# An antibody Fv against the methyltransferase RsmG

The surface this antibody covers is largely helical, with a hydrophobic patch set among charged side chains. It belongs to RsmG, the 16S rRNA (guanine(527)-N(7))-methyltransferase of Candidatus Pelagibacteraceae, and the sequence may represent just one domain.

Target: MQKEEVLQILKKKIGFSYNSVDKLEIYHDFLIKSNKKYNLISKNTEKNIWHRHILDSAQLLLFINLKSKTVIVDLGTGAGFPGLVLAIYGDSIPFHVKLYEKSPVKRAFLREIIKKLTLKKC

Starting Fv: VH: QVQLQQPGAELVKPGASVKLSCKASGYTFTSSYMHWVKQRPGRGLEWIGRIFLGLDYIAYNEKFKSKATLTVDKPSSTAYMALSSLTSADSAVYYCARQRLDEPNAFDYWGQGTTLTVSS VL: QAVVTQESALTTSPGETVTLTCRSSTGIEVTDGGVNWVQEKPDHLFTGLIGGTSNRVPGVPARFSGSLIGDKAALTITGGQTEDEAIYFCALRYSSPLVFGGGTKLTVL

All structures, and all judgments of whether binding rises, falls or holds, are computed rather than measured. Antibody residues are marked HC (heavy chain) or LC (light chain), and unmarked residues are the target's. Numbering is sequential along each chain.

Initially, HC Tyr33, Phe52, Leu55 and Tyr57 surround Ile26, while HC Arg50 and LC Arg93 form salt bridges with Asp22. Each design is built on and compared with the parent, the best design so far.

## HC CDR2 and the Ile26 patch

Against the parent, HC G54D and D56N with LC Y94K are predicted to give a poorer binder. HC Asp54 trades a backbone hydrogen bond to Lys116 for a salt bridge, but HC Asn56 loses Lys33, and HC Phe52 leaves Lys116 and Leu117. The new charge pair may not repay the lost packing.

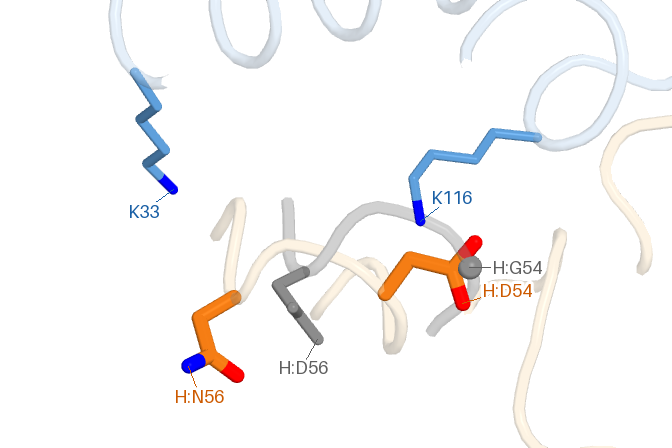
HC G54D and D56N near Lys33 and Lys116, with old side chains gray, new ones orange and target residues blue. The close-ups each come from a single predicted structure, whose polar contacts are dashed; the text follows the consensus of the predictions, so the two can differ.

HC L55Y and Y57S with LC R93K greatly weaken the predicted association. LC Lys93 keeps the Asp22 salt bridge, and HC Tyr55 reaches Ile113 in place of Leu117. HC Ser57 hydrogen-bonds to Asp29 but no longer covers Glu25 and Ile26, a plausible cost of losing the ring.

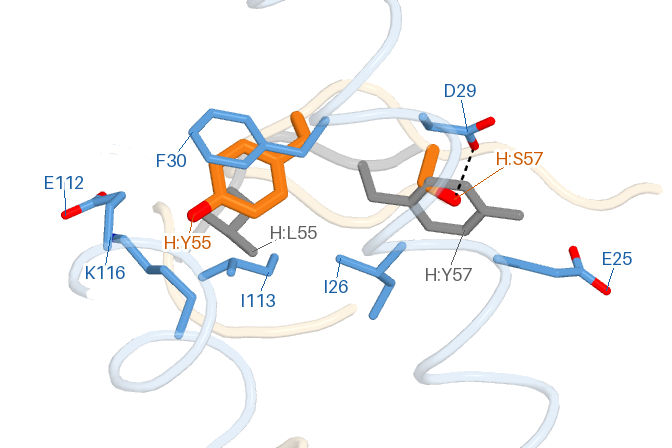
HC L55Y and Y57S with Glu25, Ile26, Asp29, Phe30 and Lys116.

In the model, HC Y33R with LC E29P and S95Q renders the binder far less sticky. No reliable binding arrangement emerges, so new contacts cannot be read. One possible cause is the charge replacing a ring that lay against hydrophobic Ile26.

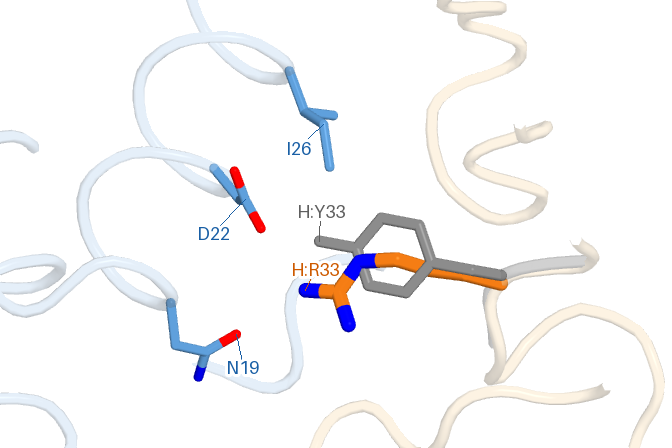
HC Y33R, overlaid on the parent's pose, near Asn19, Asp22 and Ile26.

## The CDR3 loops and the rim

It would seem that HC Y33F and N105Q with LC S95L leave predicted affinity higher. HC Phe33 retains Ile26, the longer HC Gln105 hydrogen-bonds to Asn19 and Asp22, and LC Leu95 packs against Leu7, which serine only grazed. Either new contact could contribute, and this design becomes the parent.

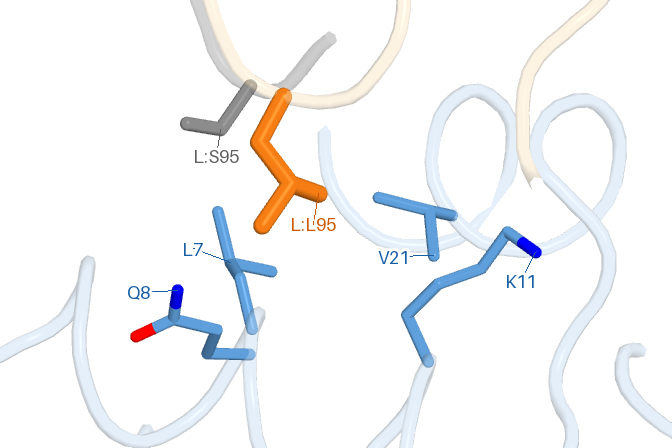
LC S95L beside Leu7, Gln8, Lys11 and Val21.

With HC L53A and LC P97T, the modelled complex seems more tightly bound. Neither position holds a steady target contact before or after. LC Ser96 gains a hydrogen bond to Glu25 and LC Asp32 settles against Tyr18, though salt bridges elsewhere disappear. The effect is presumably indirect, and both mutations are carried forward.

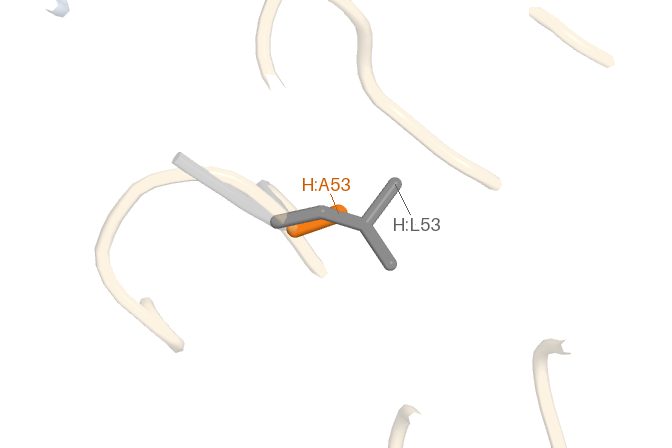
HC L53A, with no target residue close enough to draw.

## Contacts around Asp22 and Glu25

HC L55Y and Y57F with LC R93S are predicted to make a much poorer binder. HC Tyr55 shifts from Ile26 toward Asp29 and Lys33. HC Phe57 keeps its packing but lacks the hydroxyl that bonded to Glu25, and LC Ser93 cannot pair with Asp22 as arginine did. Any of these losses could matter.

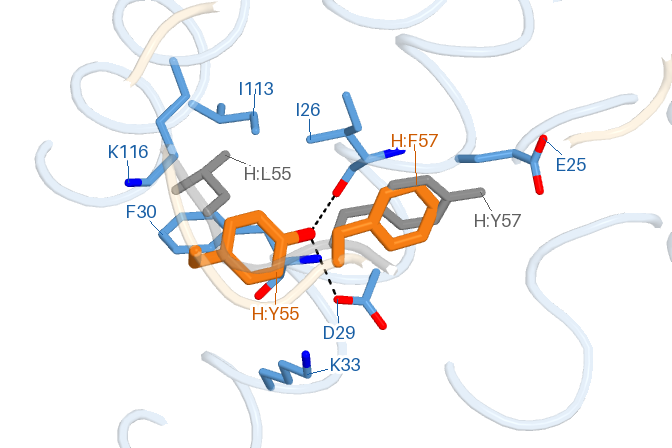
HC L55Y and Y57F among Glu25, Ile26, Asp29, Phe30 and Lys33.

HC S32A and E103D with LC E29D do not appreciably alter the predicted association. HC position 32 stays off the target, while the shortened acids still only brush Asn19 and Lys12. These conservative, peripheral mutations are not retained.

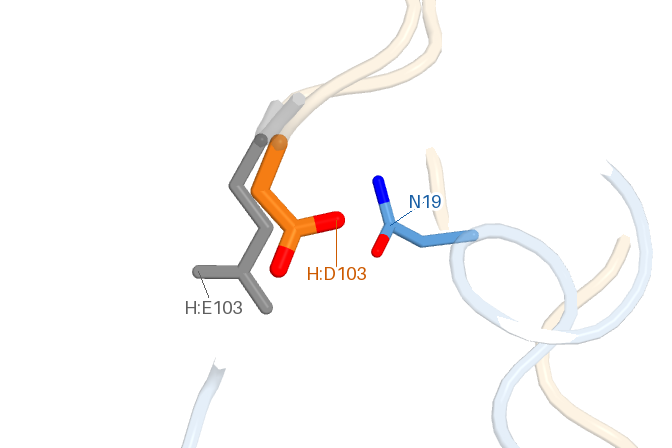
HC E103D near Asn19.

HC L101Y with LC D32L and R93N renders the modelled binder far less sticky. HC Tyr101 gives up a backbone hydrogen bond to Asn19 and bonds to the Leu117 backbone. LC Leu32 loses Tyr18, and LC Asn93 scarcely reaches Tyr18 or Asp22. With the salt bridge from HC Asp102 to Lys23 also gone, blame cannot be apportioned.

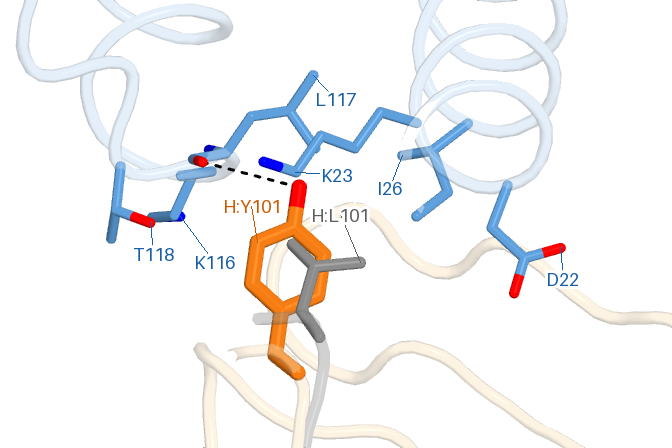
HC L101Y with Lys23, Ile26, Leu117 and Thr118.

HC F33M and D56Y with LC S96N appear to leave computed affinity about where it was. HC Met33 only grazes Ile26, though HC Leu101 now packs there, perhaps compensating. HC Tyr56 keeps the Lys33 hydrogen bond, which uses the backbone, and LC Asn96 still bonds to Glu25. The parent stands.

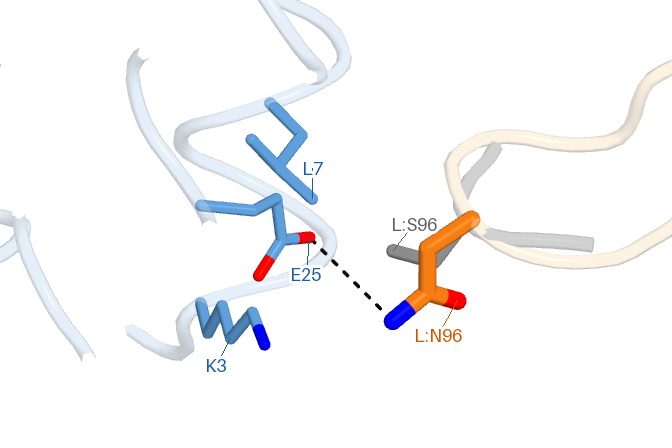
LC S96N near Lys3, Leu7 and Glu25.

With HC D56Y and Y57V plus LC S96N, the predicted complex seems more loosely bound. HC Val57 touches Ile26 and Asp29 but loses both packing and hydrogen bonding with Glu25. The other two mutations were tolerated in the preceding design, so suspicion falls on the valine.

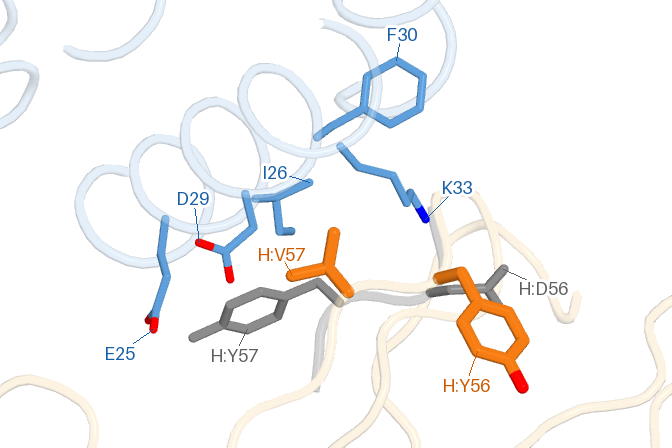
HC Y57V and D56Y with Glu25, Ile26, Asp29 and Lys33.

## The Lys116 side of the patch

Against the parent, HC F52H and G54D are predicted to leave a far poorer binder. The more polar HC His52 loses the phenylalanine's contact with Ile26. HC Asp54 again pairs with Lys116, apparently without making up for the uncovered hydrophobic surface.

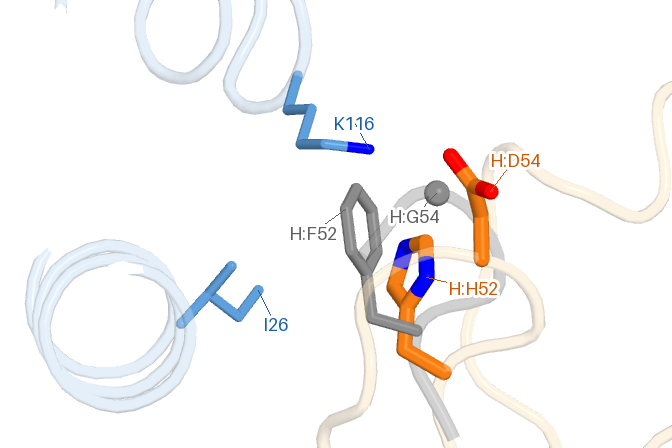
HC F52H and G54D with Ile26 and Lys116.

HC F52M, G54D and Q105R sharply weaken the computed association. HC Met52 hardly reaches Ile26, and new salt bridges from HC Asp54 to Lys116 and HC Arg105 to Asp22 bring no rescue. Every design containing HC G54D falls behind, so the loop may need glycine's flexibility, although that mutation never appears alone.

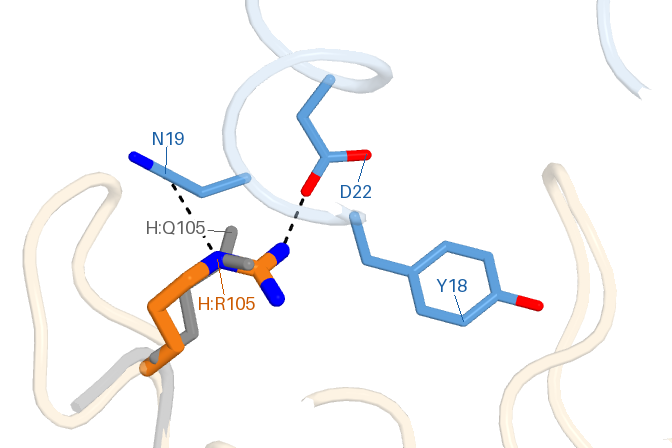
HC Q105R beside Tyr18, Asn19 and Asp22.

In the model, HC L55R with LC G33P makes the binder much less sticky. HC Arg55 abandons Ile26, Phe30 and Lys116, and neighbouring backbone hydrogen bonds break, while LC position 33 remains marginal to Tyr18. A positive charge probably suits this lysine-flanked hydrophobic patch poorly.

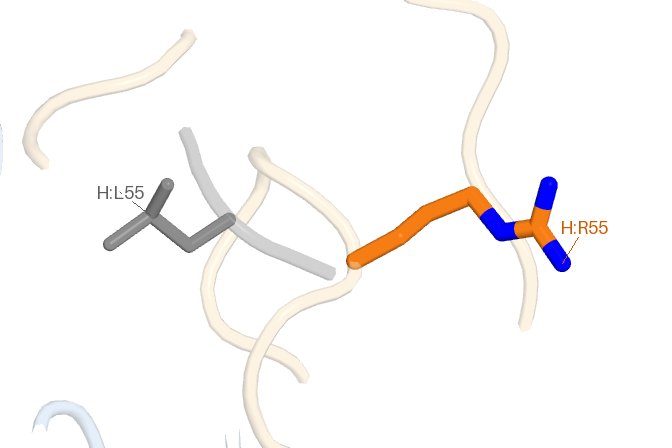
HC L55R, with the parent overlaid on the new pose and no target residue close enough to draw.

## The edges near Thr118 and Tyr18

HC S31K and E103P with LC G33M appear to leave predicted affinity higher. The long HC Lys31 hydrogen-bonds to Thr118, which serine did not reach. HC Pro103 makes no steady contact but may reshape CDR3: HC Pro104 now packs against Asn19 and HC Gln99 bonds to Asp22, taking over from HC Gln105. LC Met33 only skims Tyr18. All three pass into the new parent.

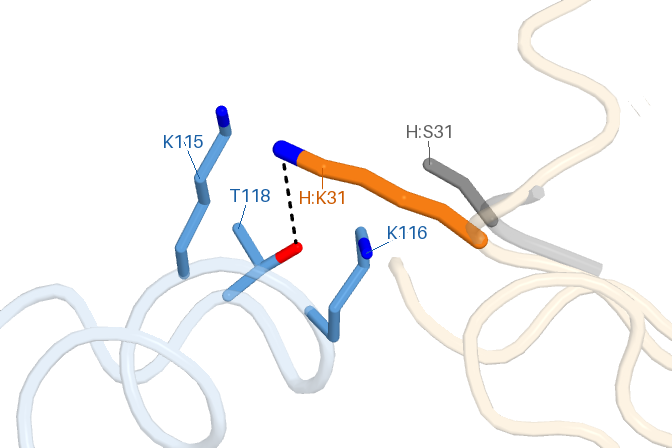
HC S31K near Lys115, Lys116 and Thr118.

With HC L55T, D56H and D102E, the modelled complex seems about as tightly bound. Compact HC Thr55 preserves the packing against Ile26, Phe30 and Lys116, and HC His56 keeps the backbone bond to Lys33. HC Glu102 retains the Lys23 salt bridge and adds contact with Thr118 and Lys120. The parent is kept.

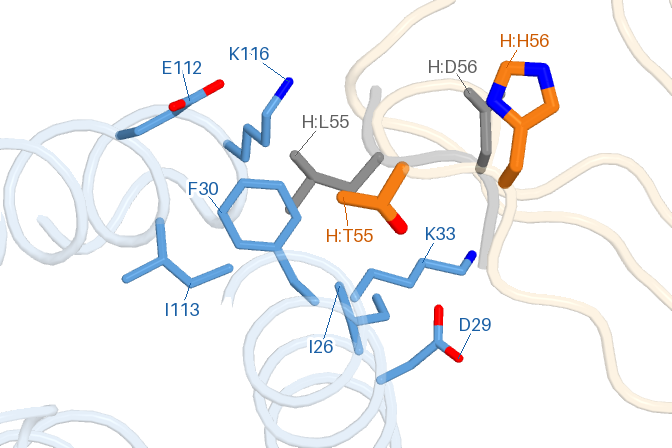
HC L55T and D56H with Ile26, Phe30, Lys33 and Lys116.

HC D56Y, D102K and P104N are predicted to leave binding essentially unchanged, and are not adopted. HC Tyr56 again holds Lys33. HC Lys102 forfeits the Lys23 salt bridge but removes a like-charge approach to Asp91 and bonds through its backbone to Asn19, which HC Asn104 no longer touches. Gains and losses may cancel.

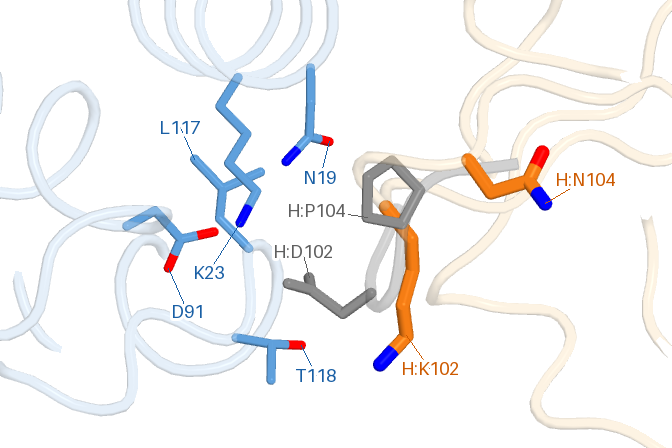
HC D102K and P104N with Asn19, Lys23 and Asp91.

Relative to the parent, HC F33W with LC G34W and L95V weakens the predicted association. HC Trp33 keeps Asp22 and Ile26, and LC Trp34 adds packing against Tyr18. However, the shorter LC Val95 loses leucine's close fit with Leu7 and Gln8, and HC CDR3 loses hydrogen bonds to Asn19 and Asp22, perhaps displaced by the added bulk.

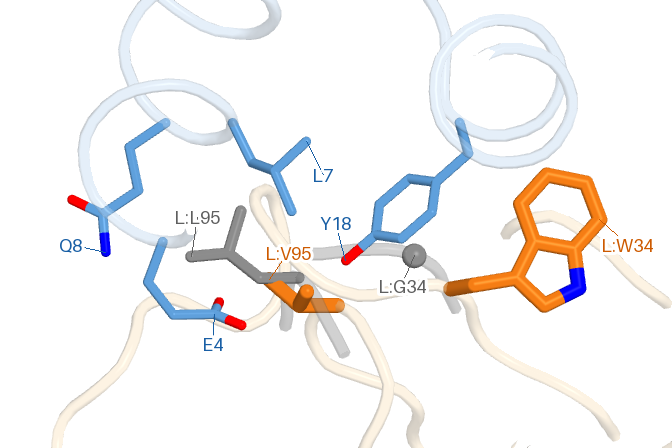
LC L95V and G34W with Glu4, Leu7, Gln8 and Tyr18.

## What the target wants

The best design carries HC S31K, Y33F, L53A, E103P and N105Q with LC G33M, S95L and P97T. It is predicted to bind far better than the starting Fv, with a confidently modelled interface.

Final Fv: VH: QVQLQQPGAELVKPGASVKLSCKASGYTFTKSFMHWVKQRPGRGLEWIGRIFAGLDYIAYNEKFKSKATLTVDKPSSTAYMALSSLTSADSAVYYCARQRLDPPQAFDYWGQGTTLTVSS VL: QAVVTQESALTTSPGETVTLTCRSSTGIEVTDMGVNWVQEKPDHLFTGLIGGTSNRVPGVPARFSGSLIGDKAALTITGGQTEDEAIYFCALRYLSTLVFGGGTKLTVL

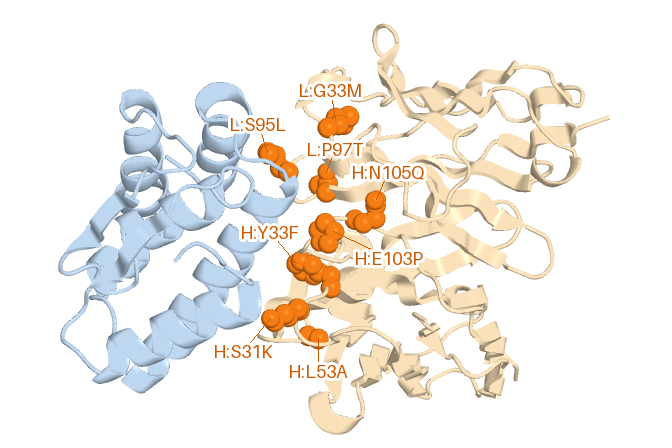
The final complex, with the target pale blue, the binder pale orange and mutated side chains as orange spheres.

Because mutations came in groups, individual preferences remain inferences. The predictions favor hydrophobic cover for Ile26: phenylalanine at HC 33 (methionine is tolerated) and HC 52, and a compact, uncharged leucine or threonine at HC 55. HC Tyr57 supplies both a ring and a hydroxyl for Glu25, and HC Gly54 bonds through its backbone to Lys116.

Asp22 is best met by HC Arg50 and LC Arg93. The former is never varied, and every design replacing the latter, even with lysine, is predicted to bind much more weakly. At the edges, the favored designs place leucine at LC 95 against Leu7 and lysine at HC 31 within reach of Thr118. HC 56 and 102 accept varied side chains.

The predictions argue against arginine at HC 33 or 55, tyrosine at HC 55, replacing the aromatics at HC 52 or 57, and adding salt bridges at the expense of packing around Ile26.